Side-chain swaps in a minibinder against a Campylobacter chemotaxis protein

The target was a chemotaxis protein from Campylobacter: MVRMFNDSAFIASARVQISEQINQCLNDLGGLNSVVKSANIAKLDDNGLALINEVKNGISQISSLLQNANTMLSNIEHFLISDEFPTSQEMQESIKNSGADAKALDELDEYKQLSQNTKLKFAFIACNYELISRMLDSASELSAVLLKATNKIS

The starting binder was: SAEELLDRLLTVAGKLFERLLERYRKTGSPASIQRVYTFYYFLVYFAVFAARELEKEEKEKKQ

Predicted complex (target, then binder):
């Protein structure tokens, strides 16, 4: 059996790449916060006021996406290291709430032949990572759009 | 067997990786592509872990 893949240090190293992406989004949040703090509300027209309100809402959305993604990632990492997976009912609910399309897995013969418990654990990991990826993409896209839009105010 | 389980899980992980990689290459986001590689590594870790647990069970039955 390959010892390297069972090493918690391997899991932590693989997570570093996602942490770097989260840190970039946090840096973007800092920029957006600075724009809101430095904005002269009295001098903005209706479009500028609307943009400032949109940036405030976006900061909240981005922060929530990043916090949720980071928590989910930490939970999955813990489950992989400890084998302390949630109950079958909790995993099924998580897969459903992820919005990921687990149907693609059911089309694979290699997956269909797995035990029900193994299928459930694999789908749980796969669907939650897909959700994490979509959350990080959404956070990155929103921060980039808002940062670009705020350059027009300055 | 454990070897068969590992082979199946690695095959599923590889096929899922290819589908996700294709989707995110179409979006053109380098960050999303890098996340697909990290995702693949975690699925490989699960496959190895699951196969090792089965190997332990098979050895215990032979005792």
């Amino acid at each position: 059996m390959v010892r390297m893949f069972n090493d918690s240090a391997f899991i932590a190293s693989a997570r570093v790449q996602i942490s770097e992406q989260i840190n970039q989004c946090l840096n973007d949040l800092g920029g957006l916060n600075s724009v809101v703090k430095s904005a002269n509300i009295a001098k903005l027209d209706d479009n500028g006021l609307a943009l400032i309100n949109e940036v405030k809402n976006g900061i909240s959305q981005i922060s929530s996406l990043l916090q949720n993604a980071n928590t989910m990632l930490s939970n999955i990492e813990h489950f992989l290291i400890s084998d302390e997976f949630p109950t079958s009912q909790e995993m099924q609910e998580s897969i459903k709430n992820s919005g990921a399309d687990a149907k693609a897995l059911d089309e694979l013969d290699e997956y269909k032949q797995l035990s029900q418990n193994t299928k459930l654990k694999f789908a749980f990991i796969a669907c939650n990572y897909e959700l994490i990826s979509r959350m990080l993409d959404s956070a990155s896209e929103l921060s980039a759009v808002l940062l670009k839009a705020t350059n027009k105010i300055s | 067997s454990a070897e068969e389980l590992l082979d199946r899980l690695l095959t599923v992980a590889g096929k899922l990786f290819e589908r996700l990689l294709e989707r995110y290459r179409k979006t053109g986001s380098p960050a999303s592509i890098q996340r697909v590689y990290t995702f693949y590594y975690f699925l490989v870790y699960f496959a190895v872990f699951a196969a090792r647990e089965l190997e332990k069970e098979e050895k215990e039955k032979k005792q």

Every structure and effect reported here came from computer prediction rather than measurement.

Step 1 made the binder swaps Y45→H + F46→V. Y45 had touched target F5, N6, I11 and L80, while F46 lay among target L80, F85, T118, K121, F122 and I125. There was reason to expect that the pair weakened binding. The variant could not be placed reliably on the target. Shrinking two aromatic side chains probably left hydrophobic surface uncovered, though neither swap was tested alone.

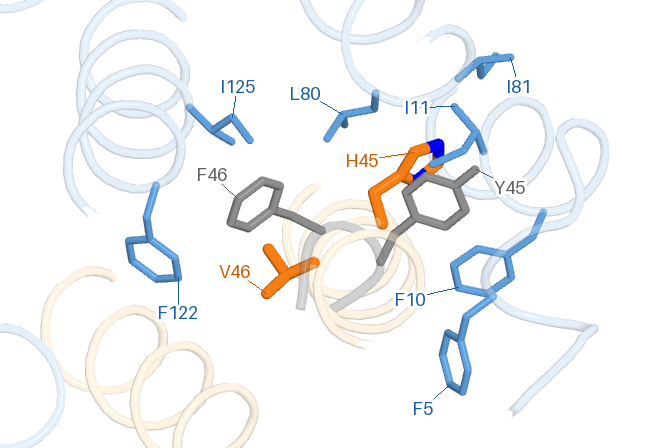
Y45→H + F46→V, overlaid on the earlier pose near target F5, L80 and F122, with old side chains gray, new ones orange and target residues blue. In every panel, a dashed line is a polar contact in that particular model; a bond that most other predictions lack is treated as absent in the text.

Step 2 tried F39→Y + L43→I in the binder's second helix, where F39 had rested on target A126 and Y129, and L43 on target F122 and I125. As far as predicted binding went, the pair was detrimental. No dependable arrangement emerged, but an added hydroxyl or a shifted branch point may have fitted this largely nonpolar surface poorly.

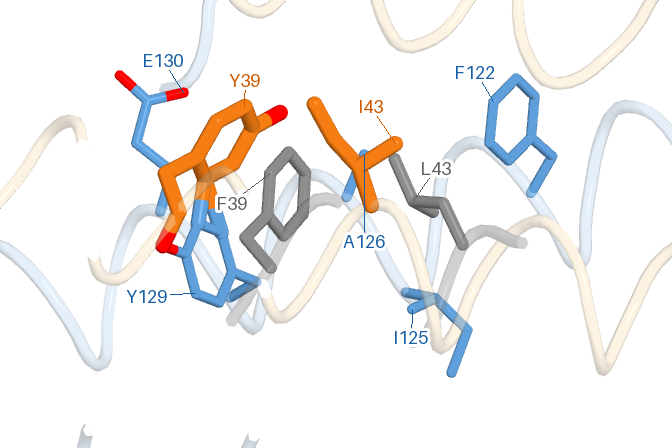
F39→Y + L43→I beside target F122, I125, A126 and Y129.

Step 3 made L9→W in the binder's first helix, replacing a leucine seated against target L114, T118 and F122. With this swap, the binder was expected to grip more loosely than the baseline. The tryptophan's position was uncertain, and its double ring may have been too bulky for the site.

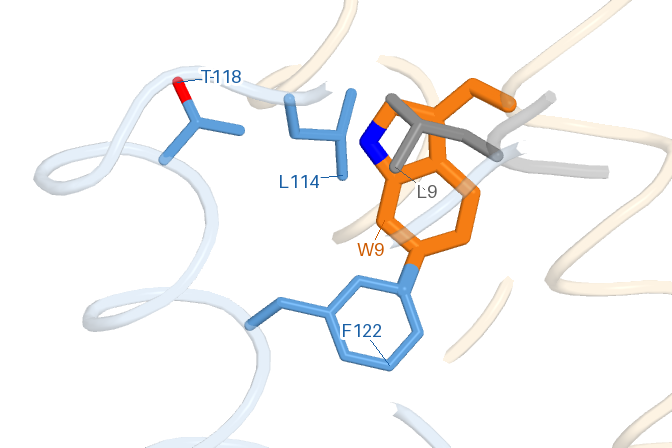
L9→W beside target L114, T118 and F122.

Step 4 combined L9→F + R19→V, changing the same leucine and an arginine that had formed a salt bridge with target E107. The binder bearing both was predicted to engage less tightly than the baseline. Its contacts could not be assigned. Crowding at position 9, removal of the charge pair, or both could have been responsible.

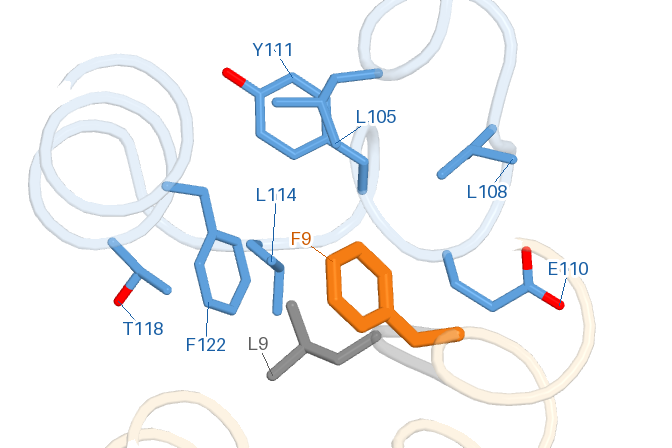
L9→F near target Y111, L114, T118 and F122.

Step 5 introduced A13→M, where the binder's alanine had touched target F122. Computed binding went down. The modelled complex was again uncertain, but a gap suited to a methyl group may have had no room for methionine.

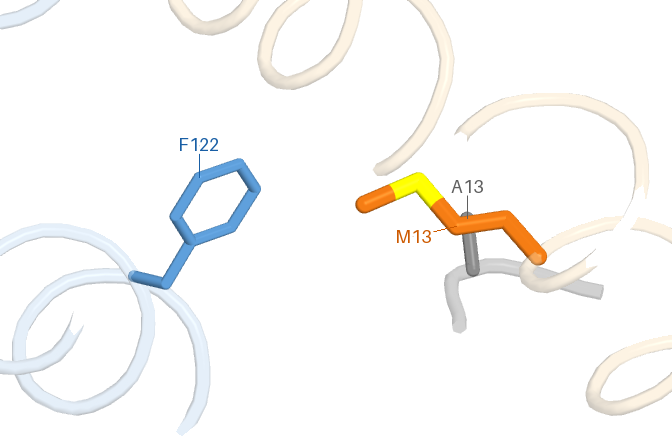
A13→M beside target F122.

Step 6 made Y24→F, removing the hydroxyl from a binder tyrosine that only grazed target S133, R134 and D137. The predicted effect on binding was detrimental. No reliable placement was obtained, and such marginal contacts did not explain the loss. The starting design remained the baseline.

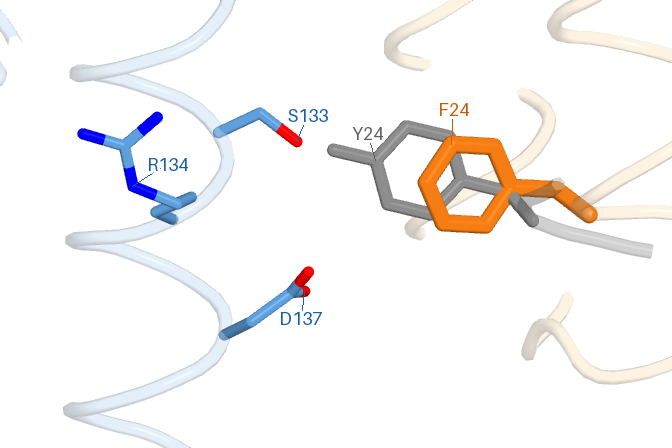
Y24→F near target S133, R134 and D137.

Step 7 paired K15→R + F49→R. Binder K15 had touched target L108 and formed a salt bridge with E110, while binder F49 lay against target D83. There was reason to expect much stronger binding, and the variant became the baseline. Binder R15 kept the L108 contact without the salt bridge, and R49 hydrogen-bonded to the backbone of target L80 and I81. Binder R35, F39 and Y45 gained contacts with target I18, I125 and I81, respectively. Arginine plausibly suited the backbone oxygens and acidic surroundings at this target helix end better than phenylalanine, although the step did not separate the two swaps.

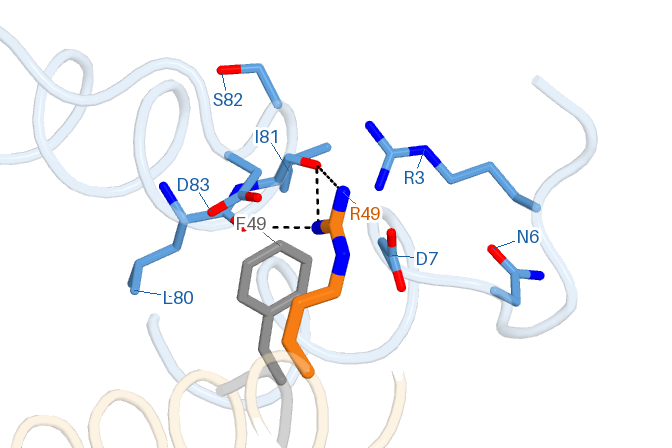
F49→R near target L80, I81, S82 and D83.

Step 8 made R15→K + V48→Y. Binder R15 had leaned on target L108, and V48 had no consistent partner in this baseline. The binder bearing these swaps was predicted to engage more tightly, and both were carried forward. K15 restored the salt bridge with target E110, Y48 brushed target M4, and binder L16 gained a contact with target F122. Either the charge pair or the larger ring could have helped. Arginine at position 15 was evidently not needed to stay ahead of the start.

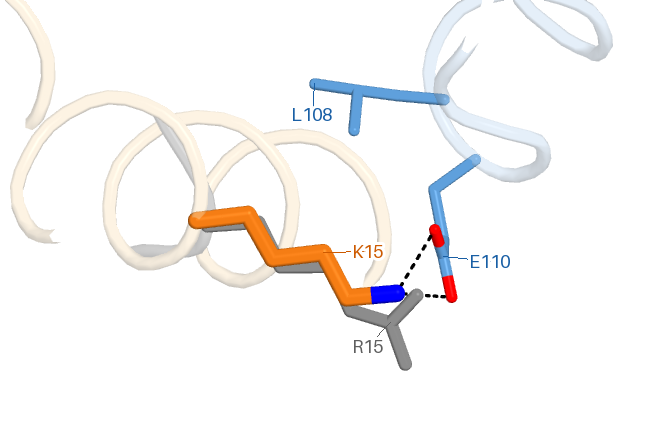
R15→K beside target L108 and E110.

Step 9 tested E53→Q on a binder glutamate that sat close to the similarly charged target D83. For predicted binding, the swap was about neutral, and it was not kept. Q53 made only glancing contact with D83, and binder Q34 lost its packing against target Q17. Any repulsion between the two acids was probably minor, or its relief was offset.

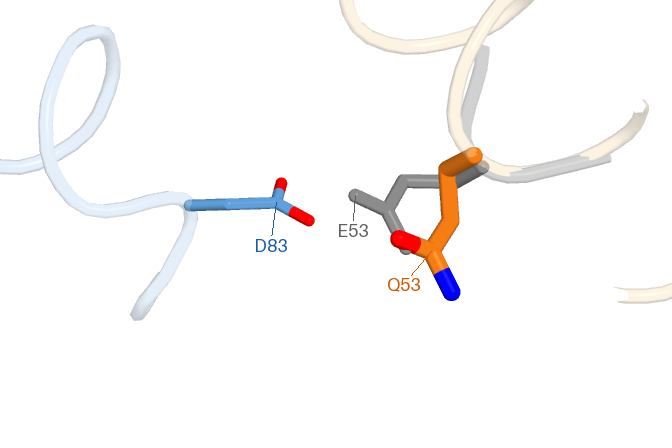
E53→Q beside target D83.

Step 10 made F39→L, at a binder position that rested on target Y129 in the baseline. Once the swap was made, the binder was expected to grip more tightly, and it became the new baseline. L39 still touched Y129. Binder R35 gained a backbone hydrogen bond to that tyrosine, and binder T38 traded packing on target A14 for Y129. The smaller side chain may have let the second helix settle more closely around the tyrosine.

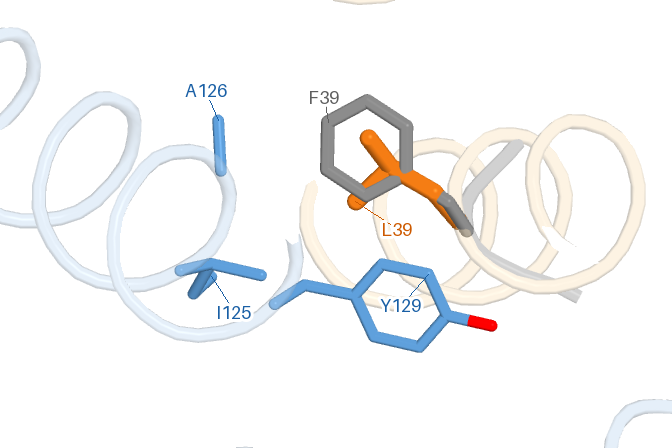
F39→L beside target I125, A126 and Y129.

Step 11 tried Y48→W, where the binder's tyrosine now lay against target F5. Modelled binding stayed about the same, so tyrosine was retained. W48 reached target V2 as well as F5. Both belong to the target's N-terminal loop, which may have been too mobile to reward the extra coverage.

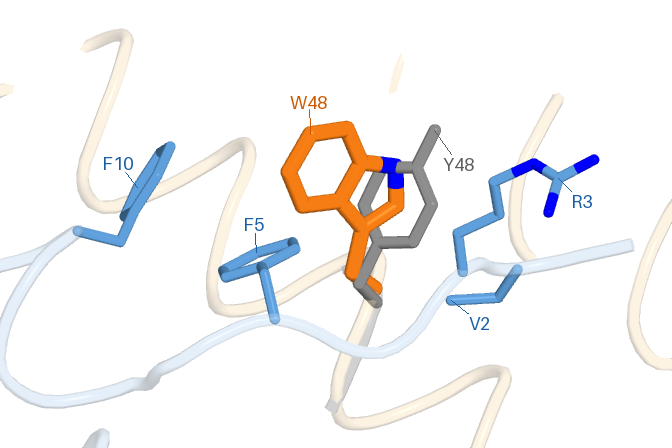
Y48→W near target V2, R3, F5 and F10.

Step 12 combined Q34→L + R49→Y. Binder Q34 had touched target Q17 and hydrogen-bonded to Q21, while binder R49 had bonded to the backbone of target I81. The computed effect on binding was strongly detrimental. L34 scarcely reached either glutamine, and Y49 instead lay against target D83 and hydrogen-bonded to it. Binder V44 gained a contact with target F5, but R35 lost one with target I18. The new interactions apparently did not replace the two original hydrogen bonds, though the cost of each swap was unresolved.

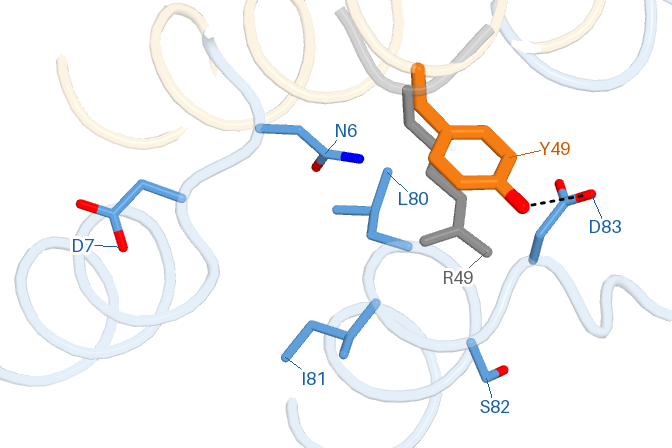
R49→Y near target L80, I81, S82 and D83.

Step 13 made R35→V. This binder arginine had touched target I18, Q21, Y129, S133 and L136, with side-chain hydrogen bonds to Q21 and S133 and a salt bridge to D137. There was reason to expect far weaker binding. The variant had no trustworthy position on the target. Valine is short and uncharged, so it presumably could neither span the nonpolar surface nor satisfy the polar groups around it.

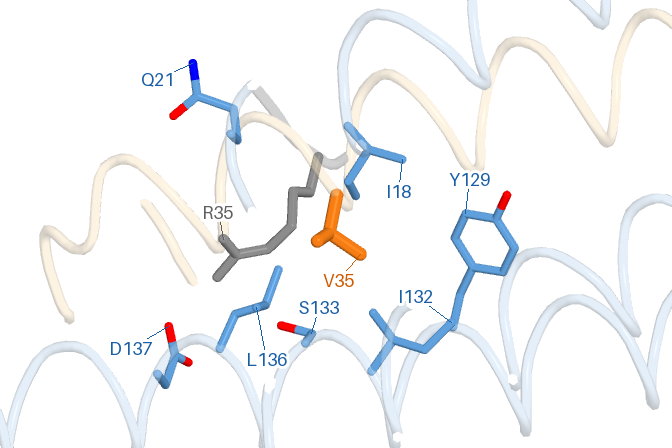
R35→V among target I18, Q21, Y129, S133 and D137.

Step 14 tested R35→V + R49→S, replacing that same arginine along with the one bonded to the backbone of target I81. In terms of predicted binding, the pair was highly detrimental. V35 sat against target I18, Y129, I132 and S133, and S49 hydrogen-bonded to target N6. Among other shifts, binder S32 picked up a hydrogen bond to target D137, while binder Q34 and T38 lost theirs to target Q21 and A14. Given step 13, losing R35 could have sufficed for the drop, leaving the role of serine unclear.

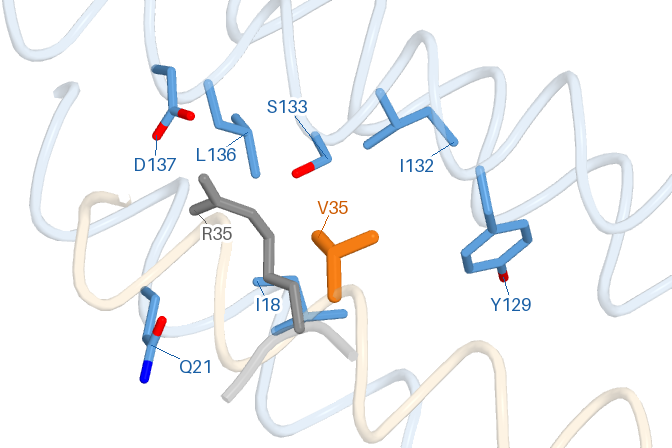
R35→V among target I18, Y129, I132, S133 and D137.

Step 15 made F46→Y, adding a hydroxyl to the binder ring surrounded by target L80, F85, T118, K121, F122 and I125. With this swap, the binder was expected to hold the target more loosely than the baseline did. Y46 no longer touched L80 or T118. Farther away, binder R23 lost its salt bridge to target E130, and binder A31 and Q34 lost hydrogen bonds to target Q21. The mostly hydrophobic pocket probably accommodated the hydroxyl poorly, shifting the binder.

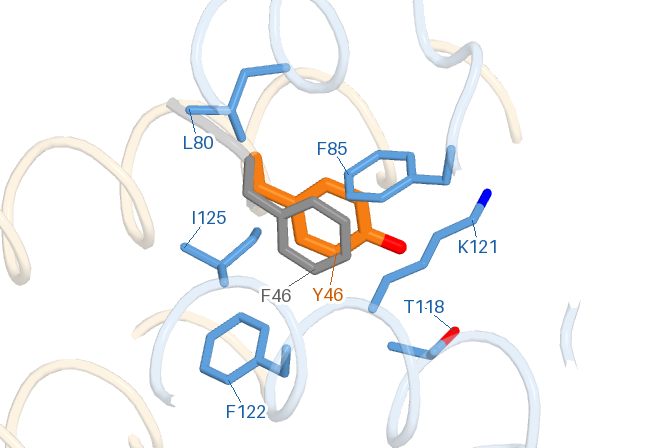
F46→Y among target L80, F85, T118, K121, F122 and I125.

Step 16 introduced L9→E at the binder leucine that contacted target L114, T118 and F122. The binder bearing it was predicted to engage far less tightly than the baseline. E9 kept only the F122 contact. Binder T38 regained packing on target A14, but binder A13 parted from target F122, and R35 lost its bond to the backbone of target S133. Burying a charge against this largely nonpolar patch was the likely cost.

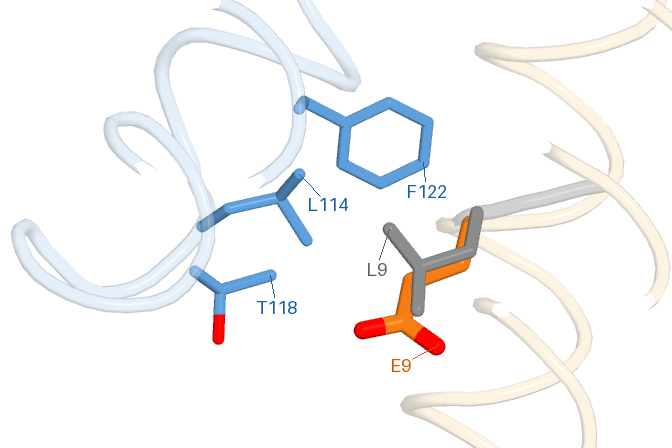
L9→E beside target L114, T118 and F122.

The best design overall came from step 10. It differed from the start by F39→L + V48→Y + F49→R and was predicted to bind far more strongly, with a confidently modelled interface.

Its sequence was: SAEELLDRLLTVAGKLFERLLERYRKTGSPASIQRVYTLYYFLVYFAYRAARELEKEEKEKKQ

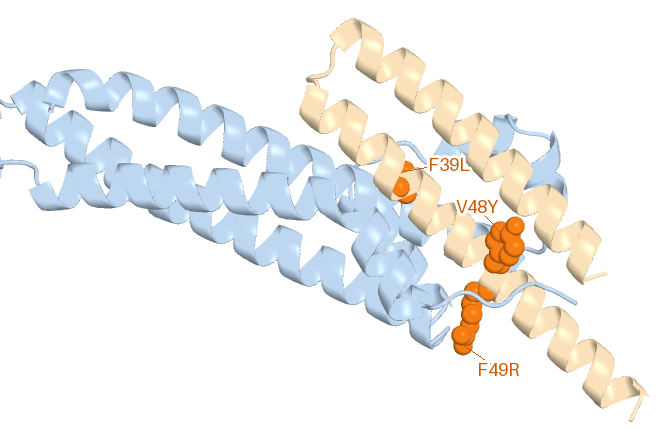
The final complex, with the target pale blue, the binder pale orange and the side chains that differ from the start as orange spheres.

Taken together, the predictions favored a closely fitted hydrophobic center. On the binder, this meant leucine at 9 against target L114, T118 and F122, a small alanine at 13, phenylalanine at 46 in the pocket between target L80 and F122, and leucine rather than phenylalanine at 39 against target Y129. Binder F42, L43 and Y45 extended this surface, although none was varied alone. Tyrosine and tryptophan served about equally at 48.

Around that center, the predictions favored long polar side chains, most clearly binder R35, which linked target Q21, S133 and D137. Paired swaps also supported binder R49 near the backbone of target I81, Q34 near target Q21, and K15 and R19 opposite target E110 and E107. The changes to avoid were extra bulk at binder positions 9 and 13, a negative charge at 9, a hydroxyl at 46, removal of the hydroxyl at 24, and a short nonpolar residue in place of R35.